# Fitting a nanobody to a helical face of a CinA family protein

A binder at this site had to cover a patchwork of small nonpolar side chains, an aromatic ring and charged groups, spread over helices and loops. Burying nonpolar surface is generally favorable, but stripping water from a charge is costly unless a partner replaces it. The target was a CinA family protein from Alteromonadaceae, possibly a single domain of it, and the binder was a 115-residue nanobody. All structures and changes in binding described here were computed, and none was measured.

Target sequence: MTYLKENTKTALESIAQFCIEKELSVSCAESCTAGGIAYALTEIEGASSWFKESYVTYANSAKMHLVYVDEEILNKHGAVSEQTVVAMVKGCCARAAADIGISVSGIAGPGGGSEEKPVGTVWFAWSVAGEVVTAKQIFPGDRTAVRQAAIDFAITELAQQLIRR

Starting nanobody: QVQLQESGGGLVQPGGSLRLSCAASGSISSLNFMGWYRQPPGKQREWVATIYKNGGTNYADSVKGRFAISRDNAKNTVYLQMNDLKPEDTAVYYCNAFKGYEDSWGQGTQVTVSS

Modelled complex:
Amino acid sequence: MTYLKENTKTALESIAQFCIEKELSVSCAESCTAGGIAYALTEIEGASSWFKESYVTYANSAKMHLVYVDEEILNKHGAVSEQTVVAMVKGCCARAAADIGISVSGIAGPGGGSEEKPVGTVWFAWSVAGEVVTAKQIFPGDRTAVRQAAIDFAITELAQQLIRR
Amino acid sequence: QVQLQESGGGLVQPGGSLRLSCAASGSISSLNFMGWYRQPPGKQREWVATIYKNGGTNYADSVKGRFAISRDNAKNTVYLQMNDLKPEDTAVYYCNAFKGYEDSWGQGTQVTVSS
Repeated sequence: MTYLKENTKTALESIAQFCIEKELSVSCAESCTAGGIAYALTEIEGASSWFKESYVTYANSAKMHLVYVDEEILNKHGAVSEQTVVAMVKGCCARAAADIGISVSGIAGPGGGSEEKPVGTVWFAWSVAGEVVTAKQIFPGDRTAVRQAAIDFAITELAQQLIRR
Repeated sequence: QVQLQESGGGLVQPGGSLRLSCAASGSISSLNFMGWYRQPPGKQREWVATIYKNGGTNYADSVKGRFAISRDNAKNTVYLQMNDLKPEDTAVYYCNAFKGYEDSWGQGTQVTVSS
């Protein structure tokens, strides 16, 4: 875990302990982070007991095929939207048979931004036993910095939500 | 947004069976998926089973082989057949339906497995 921030490492340990104690499983659906969340989650020794599978839904067709996102949602709201990450997280939990889900879709750049959705815009959803919370962030920096910040935020925010339960 | 109403819960002895029903206020054939969750006493709500738009199903390991989810599109109803019930199956069972980005939940029905 040498590439992870210290608070992200602490969050990973907290997530793992919660999932082991409560006998819960985690999955995720990742677009712009391209599997980085799954990579980070599996840095914890023994992760196979609570993390079995996840989905890299990089293309819109993969969002539809792998995690059941309706084409209508993608056409109407775009891939980087609250509606899309809600559909992604519900779909990934349904497909993976997971109690907990994370979904991320964003614009890491250097291109792809607009005035309404500038480069660095990332939407998140977390599902815990079917209850969904969302967030939007606009991260600074280049493509690598945006992707890394999204990974850190997704993990640390999940840990905070689990603490509140 | 579809309204969901569960029924069929009750008290049953270990080894017994129950069939839960979830009636929807509208068409279920276009929903992305429907499913069942449960909340045991003093524990977090957990996933039980899902039925997908294409008719495929999936189950939690703890119920696989004992529970069966099915649906009747003409009646807009999803069922959970629960066989070989165990005390650890005691919980409030919730029906869930998902379409697009909208999530619907029923009020829950109590299942108690006790001698």

Numbering runs sequentially along each chain, without an antibody numbering scheme. In the starting model, the binder's first binding loop, CDR1, placed Asn32 against target Tyr68 and Asp70, and Phe33 against target Lys90, Gly91 and Ala94. CDR2 contributed Tyr52, while CDR3 brought Phe98, Lys99, Tyr101 and Asp103. The framework also touched the target. Each design was compared with the reference, meaning the best design up to that point.

## 1. F98E/G100K

The affinity prediction for F98E/G100K was a steep decline from the starting reference. Binder Phe98 had rested on target Val86, Ala87 and Lys90, while Gly100 only grazed the surface. The variant had no reliable placement. Putting a charge on a largely nonpolar patch was a plausible cause, though the added lysine could also have interfered.

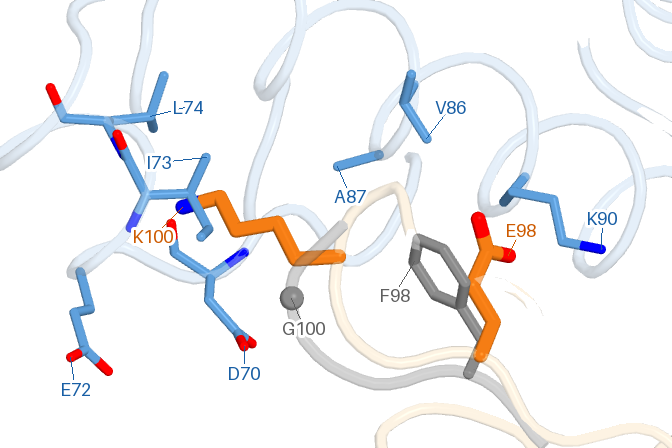
F98E/G100K is overlaid on the reference pose near target Asp70, Val86, Ala87 and Lys90, with old side chains gray, new ones orange and target residues blue. These views use one predicted model apiece and draw its polar contacts as dashes; the text counts only contacts that most of the models share.

## 2. L31I

I'd call L31I a winner for predicted binding, and it became the reference. Neither leucine nor its branched isomer at this CDR1 position kept steady contact with the target. Elsewhere, framework Tyr37 and Arg45 lost contacts around target Ala129 and Gly130. The contacts did not explain the gain.

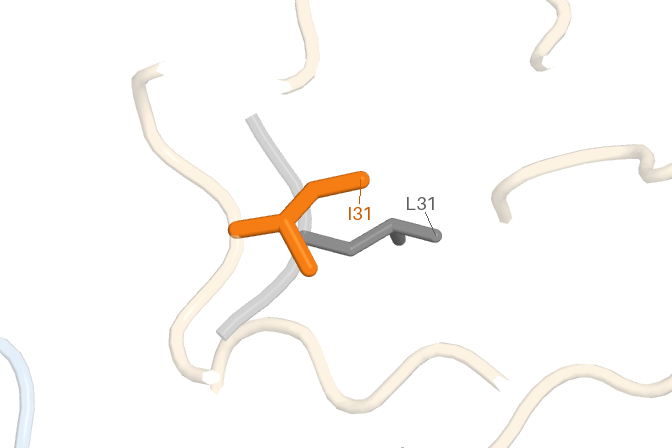
L31I is shown with no target residue close enough to draw.

## 3. N32E/F98L

Computed against the reference, N32E/F98L was strongly negative for binding. Binder Asn32 had hydrogen-bonded to target Asp70 and the Tyr68 backbone, and Phe98 had covered target Ala87 and Lys90. No dependable complex emerged. Glutamate may have repelled Asp70, and leucine offered less surface than a ring, but their effects could not be separated.

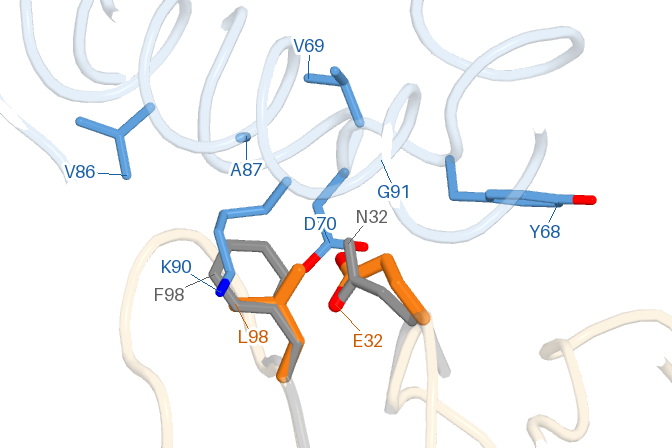
N32E/F98L is laid onto the reference pose beside target Tyr68, Asp70, Ala87 and Lys90.

## 4. F98L/Y101L

For F98L/Y101L, predicted binding showed a large loss relative to the reference. Both CDR3 rings were removed, including Tyr101, which had lain across target Ile73, Gln83 and Val86. The variant's position was uncertain. Leucine preserved nonpolar character, so shape and reach probably mattered at one or both positions.

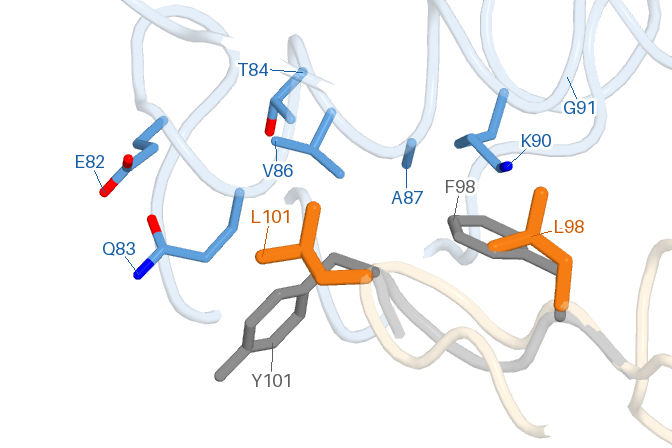
F98L/Y101L is superimposed on the reference pose near target Gln83, Val86, Ala87 and Lys90.

## 5. N58W

With N58W, predicted affinity fell far below the reference. Binder Asn58, in CDR2, had only brushed target Arg95 and Ala97, yet tryptophan there left no trustworthy binding mode. Perhaps the large indole did not fit, since a light contact need not mean spare room.

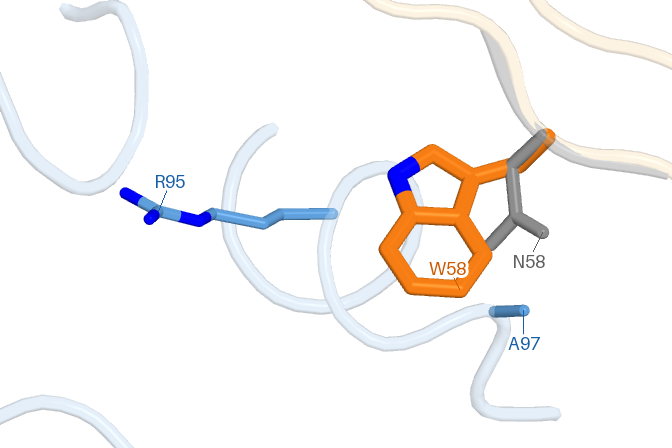
N58W is laid onto the reference pose next to target Arg95 and Ala97.

## 6. Y101H

I'd count Y101H a loser for modelled binding. Histidine kept the tyrosine's packing against target Gln83 and Val86 but no longer reached Ile73. A smaller, more polar ring apparently covered this patch less well.

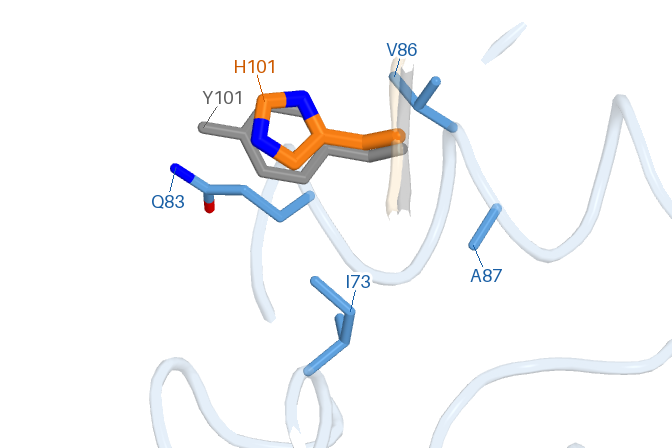
Y101H is shown with target Ile73, Gln83, Val86 and Ala87.

## 7. Y101R

The computed outcome for Y101R was sharply negative against the reference. Where tyrosine had spanned target Ile73, Gln83 and Val86, arginine gave no credible docking. Together with the histidine result, this suggested that the patch preferred a broad, neutral ring to a long, charged chain.

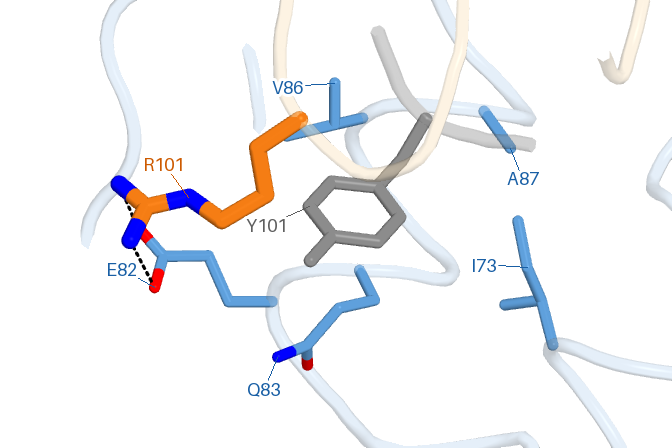
Y101R is shown among target Ile73, Glu82, Gln83 and Val86.

## 8. N54P/D103N

Binding was next modelled for N54P/D103N, and the result was a loss relative to the reference. Binder Pro54 packed against target Tyr68, which asparagine had scarcely met. Binder Asn103 hydrogen-bonded to the target Gly130 backbone, replacing the aspartate's salt bridge to target Lys90.

Binder Phe33 and Tyr37 gained packing, while Tyr52 and Tyr101 lost some contacts. The missing charge pair may have contributed, but neither edit was tested alone.

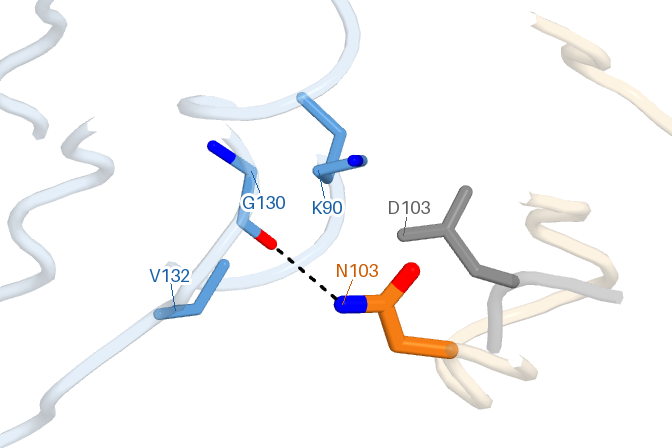
The D103N edit is shown with target Lys90, Gly130 and Val132.

## 9. G100N/D103Q

Predicted affinity for G100N/D103Q declined greatly from the reference. The backbone of binder Gly100 had hydrogen-bonded to target Asp70, whereas Asn100 found no lasting partner. Binder Gln103 lacked the salt bridge to target Lys90 and instead met target Ala129, Gly130 and Glu131. These new contacts belonged to a different pose and evidently did not compensate for the old arrangement.

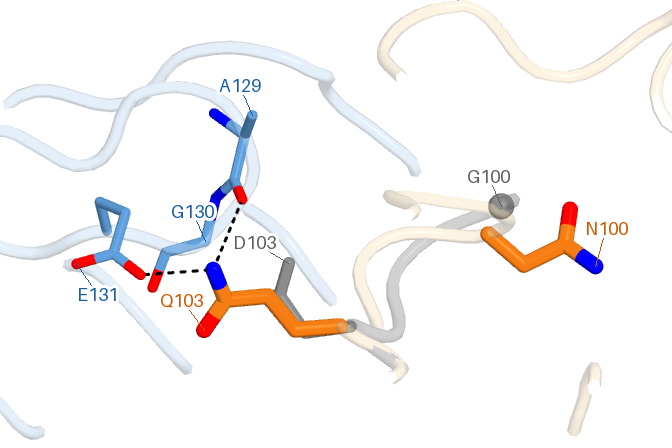
G100N/D103Q is shown near target Ala129, Gly130 and Glu131, with the earlier binder laid onto the new pose.

## 10. F33D

I'd call F33D a heavy loser for predicted binding. Binder Phe33 had covered target Lys90, Gly91 and Ala94, and the variant could not be placed reliably. Glycine and alanine leave a helix surface open to a flat ring. Aspartate probably lost that packing and was costly to bury, even near a lysine.

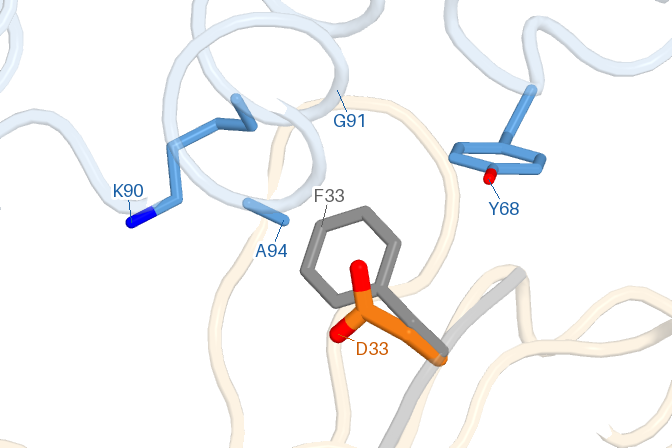
F33D is overlaid on the reference pose by target Tyr68, Lys90, Gly91 and Ala94.

## 11. G100Y/Y101T

Set against the reference, G100Y/Y101T computed as very unfavorable for binding. No convincing pose replaced the one in which binder Gly100 met target Asp70 and Tyr101 met target Ile73, Gln83 and Val86. Shifting the ring one position earlier may have crowded the loop while leaving threonine too short to cover the patch.

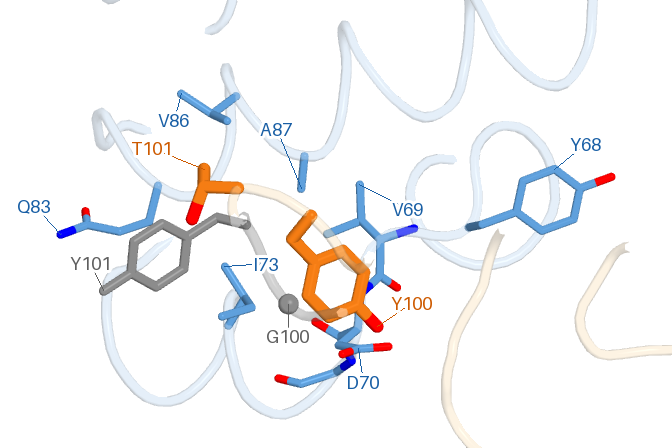
G100Y/Y101T is laid onto the reference pose near target Asp70, Ile73, Gln83 and Val86.

## 12. F98L/Y101H

When binding was predicted for F98L/Y101H, it fell far short of the reference. The complex was poorly defined, although Y101H alone had retained part of its packing. The further loss implicated Leu98, at least alongside histidine, suggesting that the phenyl ring on target Ala87 and Lys90 helped seat CDR3.

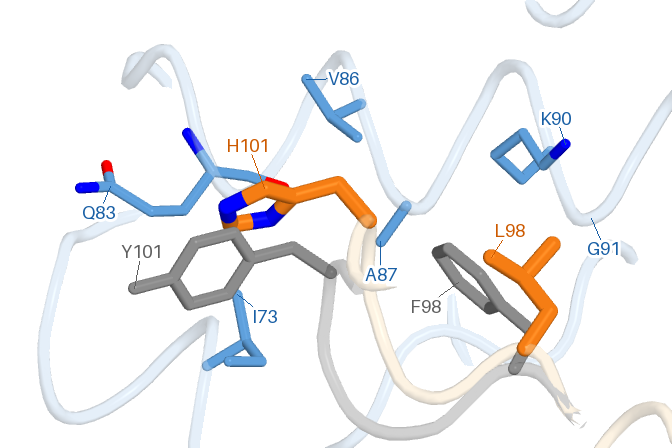
F98L/Y101H is superimposed on the reference pose with target Ile73, Val86, Ala87 and Lys90.

## 13. F33M/N54E

The affinity forecast for F33M/N54E was a severe decline from the reference, with no settled placement. Flexible methionine may have been a poor substitute for the ring on target Lys90, Gly91 and Ala94. However, binder position 54, on the fringe of target Tyr68, had also acquired a charge, so the cause remained ambiguous.

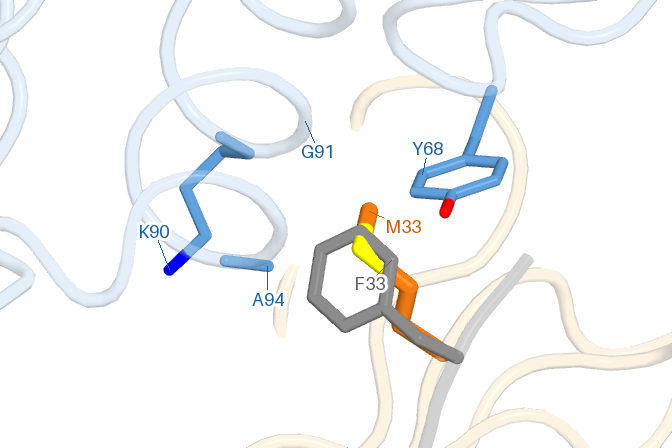
The F33M edit is shown with target Tyr68, Lys90, Gly91 and Ala94.

## 14. Y52N/N54D

I'd rate Y52N/N54D a winner for computed binding, and it became the reference, retaining L31I. Binder Tyr52 had packed against target Tyr68, Ala94 and Arg95 and hydrogen-bonded to the Ala94 backbone. Asn52 merely skimmed target Tyr68, and Asp54 made no steady contact.

Elsewhere, binder Phe33 gained target Tyr68, and Tyr37 regained target Ala129 and Gly130. Those same gains had accompanied a decline in design 8, so the contacts offered no clear explanation.

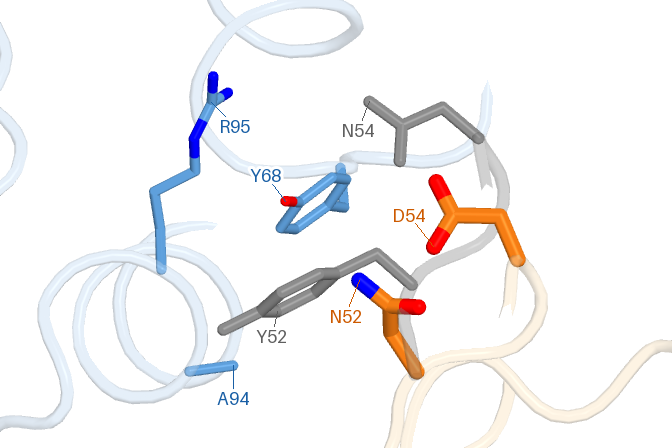
Y52N/N54D is shown beside target Tyr68, Ala94 and Arg95.

## 15. N52F/G56N

Compared with the reference, N52F/G56N was positive for computed binding and was carried forward. Binder Phe52 restored packing on target Tyr68, Ala94 and Arg95, while Asn56 hydrogen-bonded to target Tyr68 where glycine had made no steady contact.

Binder Asp54 now packed against and hydrogen-bonded to that tyrosine, and Lys53 formed a salt bridge with target Asp70. The contacts just gained by Phe33 and Tyr37 disappeared. A better-engaged CDR2 plausibly explained the gain, though neither edit could take sole credit.

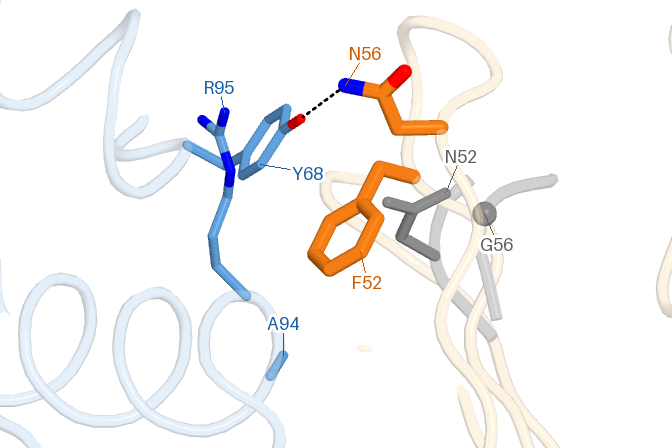
N52F/G56N is shown with target Tyr68, Ala94 and Arg95.

## What the target asked of a binder

The best design overall was design 15, carrying L31I/Y52F/N54D/G56N relative to the start. Its predicted binding was far better than the starting nanobody's, and its interface was modelled with confidence.

Final nanobody: QVQLQESGGGLVQPGGSLRLSCAASGSISSINFMGWYRQPPGKQREWVATIFKDGNTNYADSVKGRFAISRDNAKNTVYLQMNDLKPEDTAVYYCNAFKGYEDSWGQGTQVTVSS

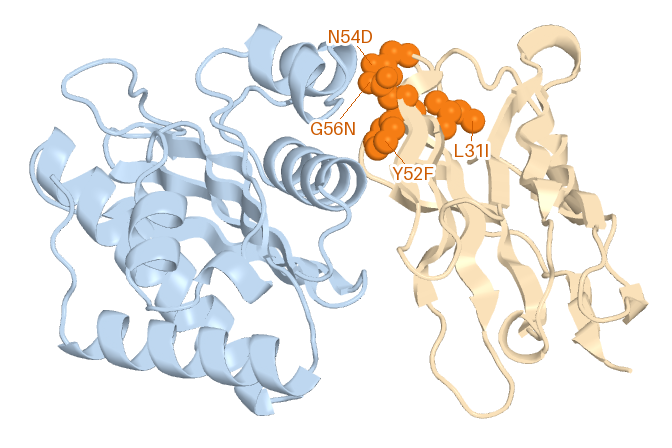
The whole final complex is shown with the target pale blue, the binder pale orange and side chains differing from the start as orange spheres.

The predictions favored aromatic rings over the helices: binder Phe33 on target Lys90, Gly91 and Ala94, Phe98 on target Ala87 and Lys90, and Tyr101 on target Ile73, Gln83 and Val86. Single edits supported positions 33 and 101, while the evidence for 98 came from combinations.

Around these rings, the favored design supplied polar partners. Binder Asn32 met target Asp70 and the Tyr68 backbone, Asp103 paired with target Lys90, and Asn58 hydrogen-bonded to the backbone of target Ala94 and Arg95. CDR2 was more adaptable, and its best combination set Phe52, Asp54 and Asn56 around target Tyr68, with Lys53 reaching target Asp70. Isoleucine was preferred at binder position 31 for unexplained reasons, and framework contacts near target Gly130 did not track the outcomes.

The predictions argued against charged or smaller replacements for the rings at binder positions 33, 98 and 101, and against tryptophan at 58. More tentatively, because these edits came only in pairs, they discouraged placing an acid at 32, enlarging Gly100 or neutralizing Asp103.